Target, a YybH family protein from Nocardioides: MNDLPDTEQSAVAAVSLAWKAAYNARDVEAVAALYNDDAVLSVPGMPHLQGRGAIADFFRARIELAAGADLRVEDVPLGPVVVSGDLAWQWQTFEMVHGTKGVVGNGALCTLFRRVSGSWLIAGDISNLAEPRVDLYAHVAALP

Starting binder, a nanobody (VHH): EVQLVESGGGLVQAGGSLRLSCVASGIILRLMQVAWYRQPPGNERDWVATIIATLTLYADSVKGRFTVSRDNAKNTLYLQMNSLEPEDTATYYCWDFFLNIWGQGTLVTVSS

Co-folded model of the target and the binder:
Amino acid sequence: MNDLPDTEQSAVAAVSLAWKAAYNARDVEAVAALYNDDAVLSVPGMPHLQGRGAIADFFRARIELAAGADLRVEDVPLGPVVVSGDLAWQWQTFEMVHGTKGVVGNGALCTLFRRVSGSWLIAGDISNLAEPRVDLYAHVAALP
Amino acid sequence: EVQLVESGGGLVQAGGSLRLSCVASGIILRLMQVAWYRQPPGNERDWVATIIATLTLYADSVKGRFTVSRDNAKNTLYLQMNSLEPEDTATYYCWDFFLNIWGQGTLVTVSS
């Protein structure tokens, strides 16, 4: 009775919020724990990754880059969480934000979720960059 | 201006080795996600390897034969290619994900 559709939508959205908080806190293990053990990650510039272990390795590297370049992620829902049984998805936009230079890049992602043993986890994650702001991003990566 | 420049290509016999270089200017390479791609004659570009911080990833076709490394003092990415086969013949490019920029490429020809 207490698991109404909007209650499940909130539970799924909480996973996305936990992901952002963990990523920006540079907590690799917390990010990885939000993925199913057989999850798939598809990000631009490389083939897809399969499994929580490979995904953890990727985020360890990406978080190291982000910390070194003083970048964090902000995200905003692009549409509602859609829940159907034990599956859900959500479209979002994201921004890469530099500590003093503001937004230096953005993109969109779709996150797929699966409920397993009562808990929602990320089953898959696919993203792209919008038309890259090459001129703006170069300022973040430029030699001092 | 930001540039990536590949070098080190050439003609080599099957079983031989080459080391390719990708020199970056205008950016700090170690803060970037950089990949090697190759384009065989008459074909599409294929992913070869990616480096993100200390994480390296390889296409199945080159695992165990190719190694990516970086020299931060020289702002240079390397691709060490061992046990070369004729199907490794291609123009090799380095590519930066964040800026979406490509080098001009360096040709590798592996003779049988």

The site spans a target helix running through Asp57, Ala61, Arg62 and Leu65, a loop from Pro44 to Pro47, and residues toward the C-terminus, including Leu129 and Tyr137. The binder's CDR2 lies against the helix and loop, CDR3 reaches the loop and C-terminal region, and Gln33 in CDR1 hydrogen-bonds to target Arg62. Numbering is sequential along each chain, not by an antibody scheme.

All structures, and all verdicts on whether binding rises or falls, are computed rather than measured. Each round starts from the running best and is compared with it.

## Round 1: position 57

Q: Is Leu57 to Phe, in CDR2, tolerated without loss of affinity?

A: Yes, and predicted affinity even improves. Leucine packs only against target Met46, while phenylalanine also reaches Pro47. Aromatic rings pair well with methionine and proline, which may explain the gain, though contacts elsewhere shift too. Phe57 joins the running best.

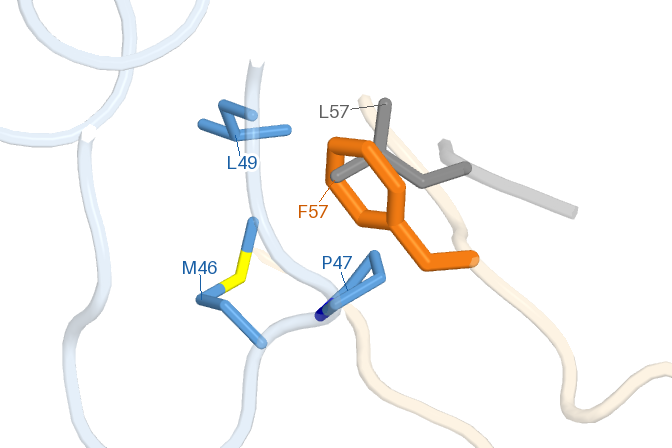
Leu57 to Phe near target Met46, Pro47 and Leu49, with the old side chain gray, the new one orange and target residues blue. In every panel, a dashed line is a polar contact in that particular model; the text follows the consensus of the predictions, so the two can differ.

## Round 2: positions 55 and 95

Q: I need a binder at least as good as the running best. Does Leu55 to Ile with Trp95 to Tyr clear that bar?

A: No, it is predicted to fall far short. CDR2's Leu55 rests on target Ala61, and CDR3's Trp95 covers target Pro44, Gly45 and Leu129. The variant finds no reliable placement. The smaller ring or the earlier branching of isoleucine could be responsible.

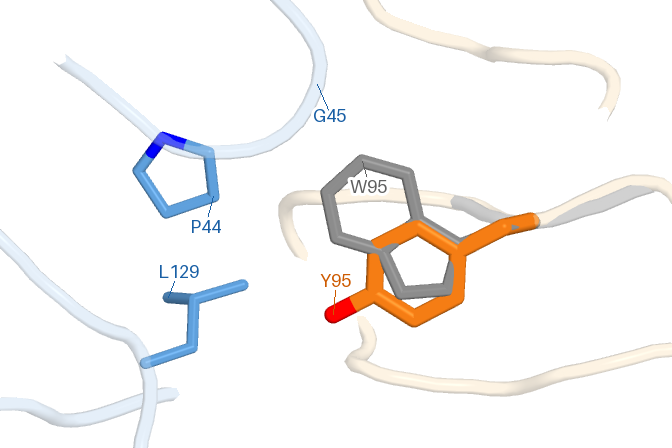
Trp95 to Tyr, overlaid on the earlier pose, near target Pro44, Gly45 and Leu129.

## Round 3: positions 97 and 100

Q: What would you expect Phe97 to Met with Asn100 to Ile, both in CDR3, to do to binding?

A: Probably weaken it greatly. Phe97 sits among target Pro44, Arg62, Met96 and Leu129, while Asn100 hydrogen-bonds to the backbone of target Ala130. The replacements remove a rigid ring and a polar amide together, and either loss might explain why no convincing complex emerges.

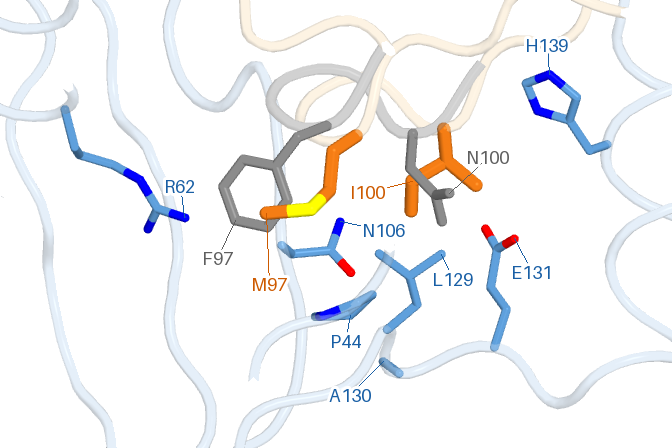
Phe97 to Met and Asn100 to Ile near target Pro44, Arg62, Leu129 and Ala130.

## Round 4: position 52

Q: Is Ile52 to Ala, in CDR2, tolerated without loss of affinity?

A: No, predicted affinity drops sharply. Isoleucine meets the target helix at Phe58, Ala61, Arg62 and Leu65, whereas the alanine variant cannot be placed with confidence. A lone methyl group probably leaves too little hydrophobic bulk here.

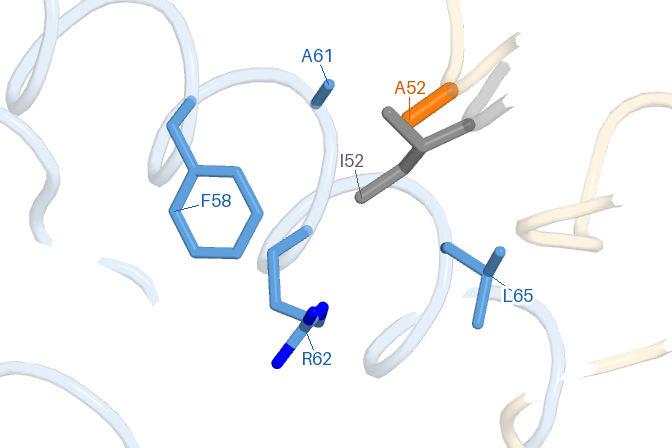
Ile52 to Ala near target Phe58, Ala61, Arg62 and Leu65.

## Round 5: position 52

Q: Does Ile52 to Val at least match the running best?

A: Yes, and it is predicted to surpass it. Of isoleucine's four partners, valine keeps only target Ala61, while neighbouring binder Ala53 gains contact with target Leu65. These contacts alone do not explain the improvement. Perhaps valine keeps the branched shape alanine lacks while fitting the helix more easily. Val52 is carried forward.

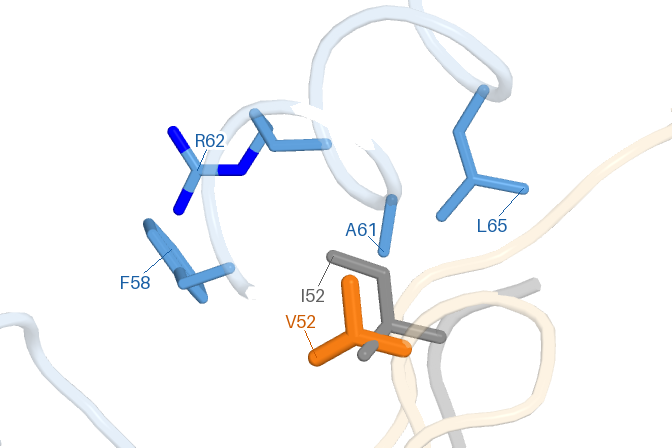
Ile52 to Val near target Phe58, Ala61, Arg62 and Leu65.

## Round 6: position 53

Q: What, if anything, should Ala53 to Phe do to binding?

A: Probably weaken it severely. This CDR2 alanine nestles against target Ala61 and Leu65, and with phenylalanine the binding geometry becomes uncertain. There may be no room for a ring so close to the helix.

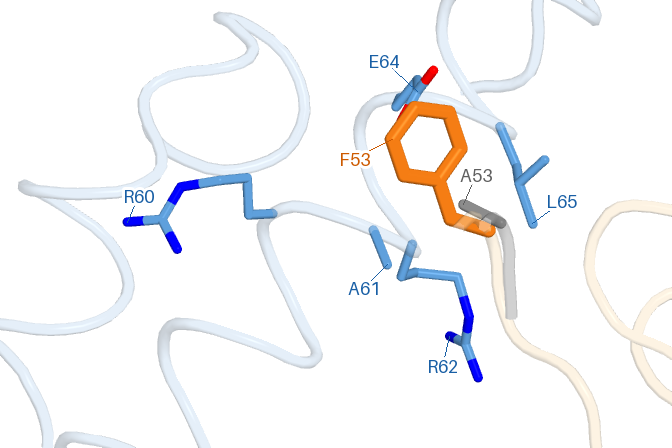
Ala53 to Phe, overlaid on the earlier pose, near target Ala61, Glu64 and Leu65.

## Round 7: position 57

Q: Is Phe57 to Pro tolerated without loss of affinity?

A: No, the predicted loss is large. Phenylalanine now lies across target Met46, Pro47 and Leu49, while the proline variant has no dependable pose. Proline offers much less reach and may also distort the backbone of CDR2.

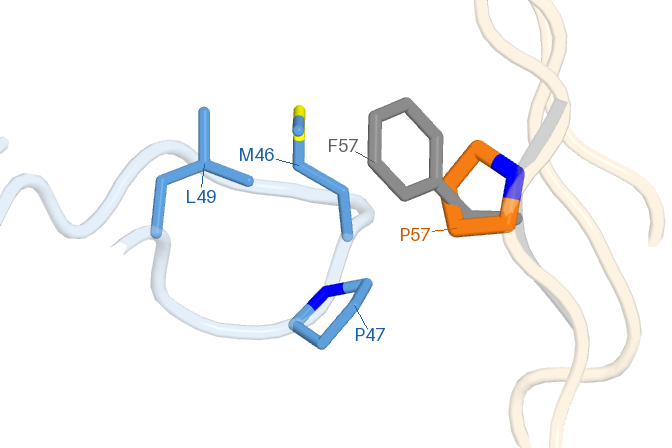
Phe57 to Pro, overlaid on the earlier pose, near target Met46, Pro47 and Leu49.

## Round 8: position 35

Q: Is the Ala35 to Pro variant at least as good as the running best?

A: No, it is predicted to be far weaker. At the end of CDR1, alanine only grazes target Gly45. Proline presses closer, but binder Phe97 and Phe98 both lose target Arg62, and Phe98 also loses Leu71. Lacking a backbone NH, proline may disturb the binder's fold and displace CDR3.

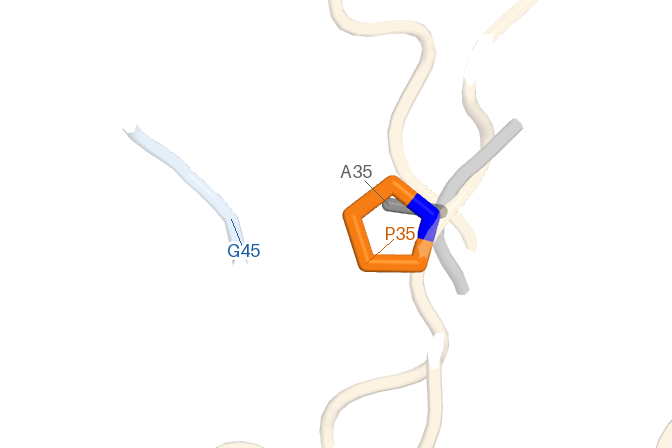
Ala35 to Pro near target Gly45.

## Round 9: positions 31 and 99

Q: What would you expect from Leu31 to Met with Leu99 to Tyr?

A: Probably much weaker binding. CDR1's Leu31 skims target Leu65 and Gly68, and CDR3's Leu99 has no consistent partner here. Methionine meets target Ala69 and tyrosine brushes Val104 and Arg133, but the binder shifts and its Asn100 loses the hydrogen bond to target Ala130. The new contacts apparently cannot compensate, and neither replacement can be singled out.

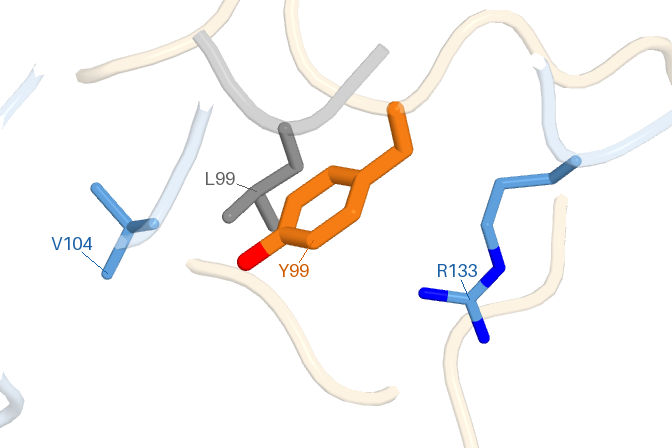
Leu99 to Tyr near target Val104 and Arg133.

## Round 10: position 50

Q: Is Thr50 to Gly, in CDR2, tolerated without loss of affinity?

A: No, predicted affinity falls steeply. Threonine hydrogen-bonds to the backbone of target Gly45 and packs against Met46. Glycine has no side chain for either job, which may be why the variant fails to settle on the target.

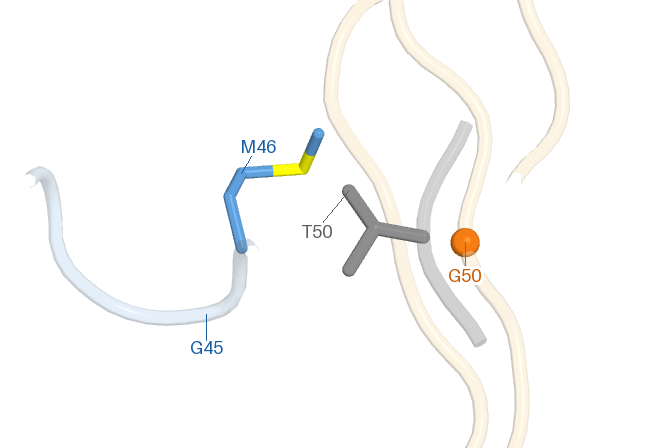
Thr50 to Gly near target Gly45 and Met46.

## Round 11: positions 31 and 99

Q: Does Leu31 to Tyr with Leu99 to Glu hold its own against the running best?

A: No, it is predicted to fall short. Where the leucines make little contact, tyrosine packs against target Gly68 and Ala69, and glutamate meets Val104 and forms a salt bridge with Lys101. The contacts do not account for the loss, although exposed salt bridges often add little because water competes for both charges.

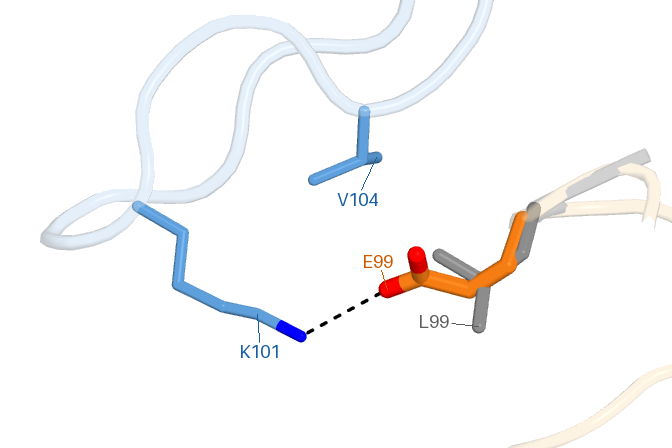
Leu99 to Glu near target Lys101 and Val104.

## Round 12: position 98

Q: How would you expect Phe98 to Met, in CDR3, to affect binding?

A: It would probably weaken it a great deal. The ring sits among target Arg62, Leu65, Leu71 and Met96, and with methionine no trustworthy complex is found. A flexible chain may fill this largely hydrophobic pocket less well than a flat ring.

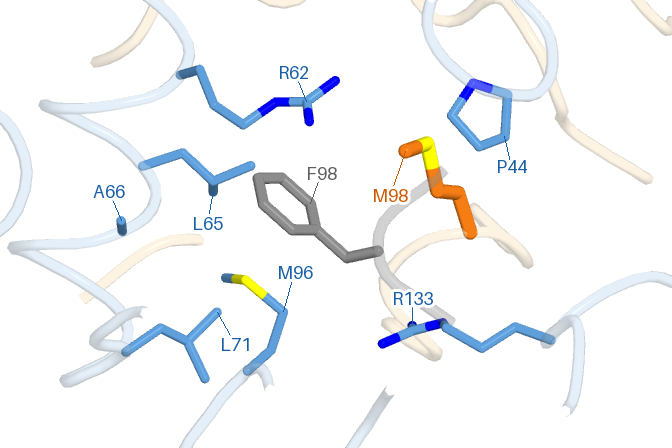
Phe98 to Met near target Arg62, Leu65, Leu71 and Met96.

## Round 13: position 98

Q: Is Phe98 to Ile tolerated without loss of affinity?

A: No, a large loss is predicted. Isoleucine also leaves the pose unresolved, and it probably cannot span the same pocket. With two nonaromatic hydrophobic replacements faring poorly, the ring's size and shape seem to matter.

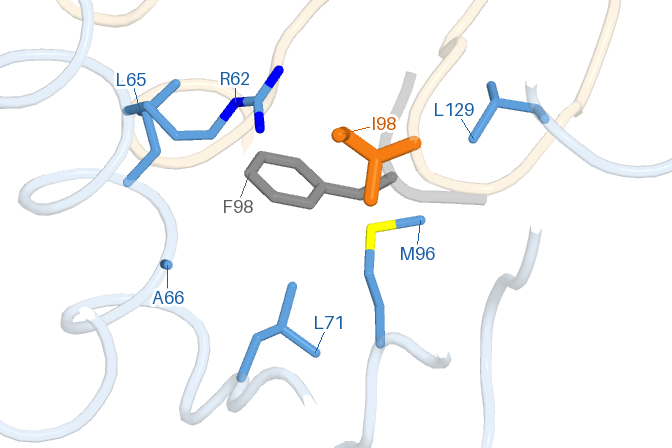
Phe98 to Ile, overlaid on the earlier pose, near target Arg62, Leu65, Leu71 and Met96.

## Round 14: positions 29 and 50

Q: Does Leu29 to Met with Thr50 to Tyr measure up to the running best?

A: No, it is predicted to fall far below it. CDR1's Leu29 only lightly touches target Ala69 and Leu71, whereas Thr50 grips the loop at target Gly45 and Met46. The variant has no credible placement. Tyrosine's hydroxyl probably lies too far out to replace threonine's, though the methionine may also contribute.

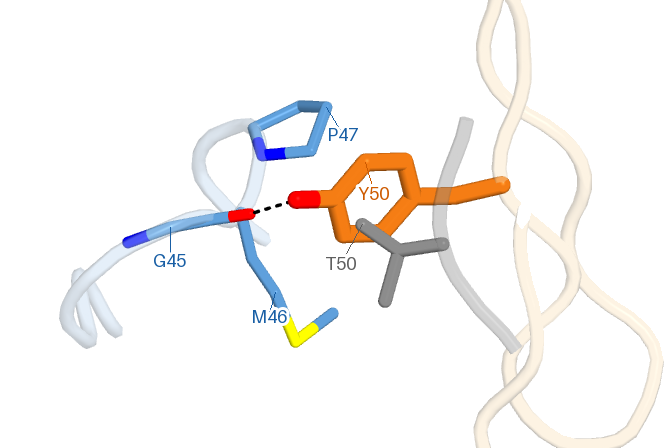
Thr50 to Tyr near target Gly45, Met46 and Pro47.

## Round 15: positions 54 and 97

Q: What should Thr54 to Asp with Phe97 to Tyr do to binding?

A: Probably strengthen it greatly. CDR2's Thr54 has no regular partner, but aspartate forms a salt bridge with target Arg60, despite the like charge of nearby Glu64. Tyrosine keeps phenylalanine's contacts with target Pro44, Arg62 and Leu129, trading Val43 for Met96. Elsewhere, binder Tyr37 gains a hydrogen bond to the target Gly45 backbone, while Phe57 loses target Leu49. The credit cannot be divided, and both replacements enter the running best.

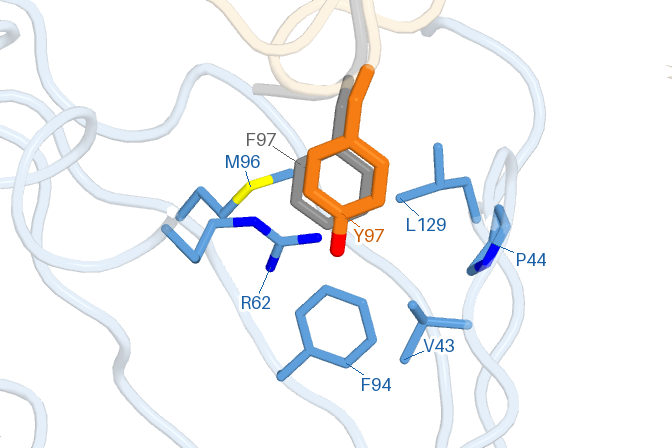
Phe97 to Tyr near target Val43, Pro44, Arg62, Met96 and Leu129.

## Round 16: position 55

Q: Is Leu55 to Trp tolerated without loss of affinity?

A: No, predicted affinity is far lower. Leucine rests on target Asp57 and Ala61, and the tryptophan variant cannot be reliably positioned. Its double ring may be too bulky for this stretch of helix.

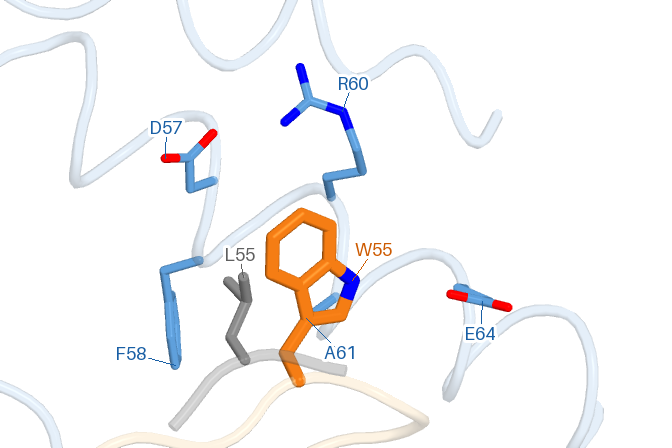
Leu55 to Trp near target Asp57, Arg60 and Ala61.

## Round 17: position 57

Q: Is the Phe57 to Leu variant at least the equal of the running best?

A: No, it is predicted to trail far behind. Restoring leucine keeps target Met46 but gives up Pro47. A few contacts appear elsewhere, yet binder Asp54 loses its salt bridge to target Arg60, and Leu55 loses target Asp57. The ring may therefore help position CDR2 as a whole.

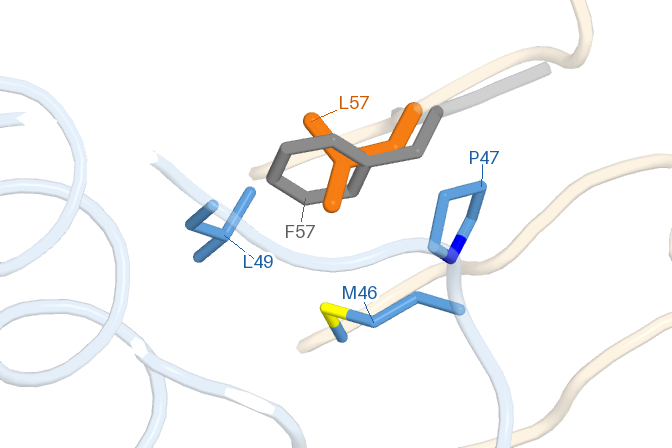
Phe57 to Leu near target Met46, Pro47 and Leu49.

## Round 18: position 97

Q: What would you expect Tyr97 to Trp to do to binding?

A: Probably weaken it substantially. Tryptophan retains target Arg62, Met96 and Leu129 but loses Pro44. One missing contact hardly explains so large a drop, and the bigger ring may simply fit poorly.

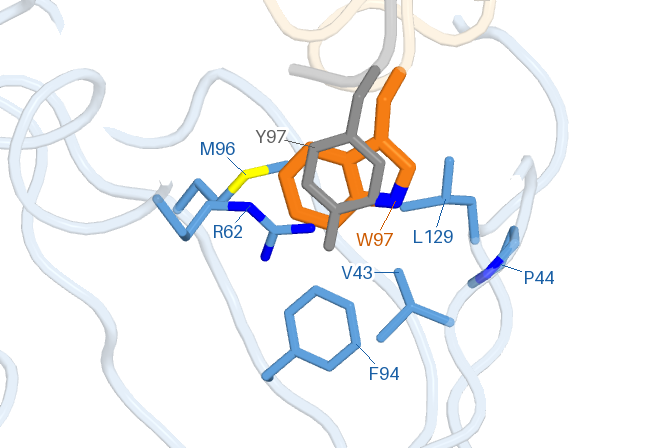
Tyr97 to Trp near target Pro44, Arg62, Met96 and Leu129.

## The design and its target

The best design overall comes from round 15 and carries Ile52 to Val, Thr54 to Asp, Leu57 to Phe and Phe97 to Tyr. It has a confidently modelled interface and is predicted to bind far better than the starting nanobody.

Its sequence: EVQLVESGGGLVQAGGSLRLSCVASGIILRLMQVAWYRQPPGNERDWVATIVADLTFYADSVKGRFTVSRDNAKNTLYLQMNSLEPEDTATYYCWDYFLNIWGQGTLVTVSS

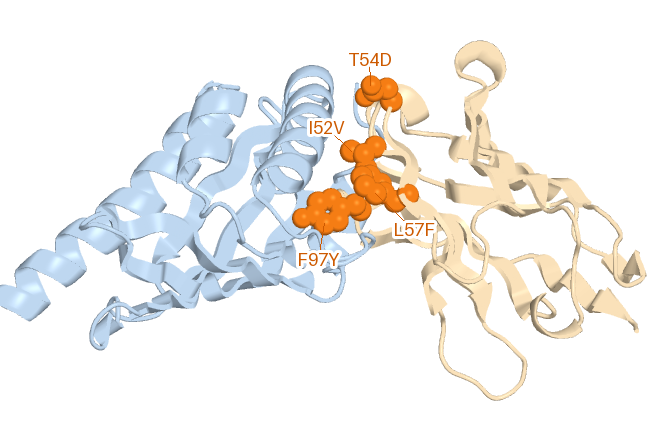
The whole final complex, with the target pale blue, the binder pale orange and side chains that differ from the start as orange spheres.

Along the target's Pro44 to Pro47 loop, the predictions favor aromatic cover and backbone hydrogen bonds. Binder Phe57 covers target Met46 and Pro47, and Trp95 covers Pro44, Gly45 and Leu129. Binder Tyr37, Trp47 and Thr50 all hydrogen-bond to the target Gly45 backbone.

Against the target helix, they favor compact hydrophobic side chains at binder Val52, Ala53 and Leu55. Around target Arg62 and Met96, they favor single aromatic rings, Tyr97 and Phe98. Binder Asp54 pairs with target Arg60, though its benefit is seen only together with Tyr97. Binder Gln33 and Asn100 add hydrogen bonds to target Arg62 and Ala130.

The predictions disfavor bulky rings at binder positions 53 and 55, tryptophan at 97, proline at 35 or 57, the loss of the ring at 57 or 98, and shrinking 50 to glycine or 52 to alanine. The paired replacements at 31 and 99 add contacts yet lower predicted binding, suggesting that fit at the centre of the site matters more than extra contact at its edge.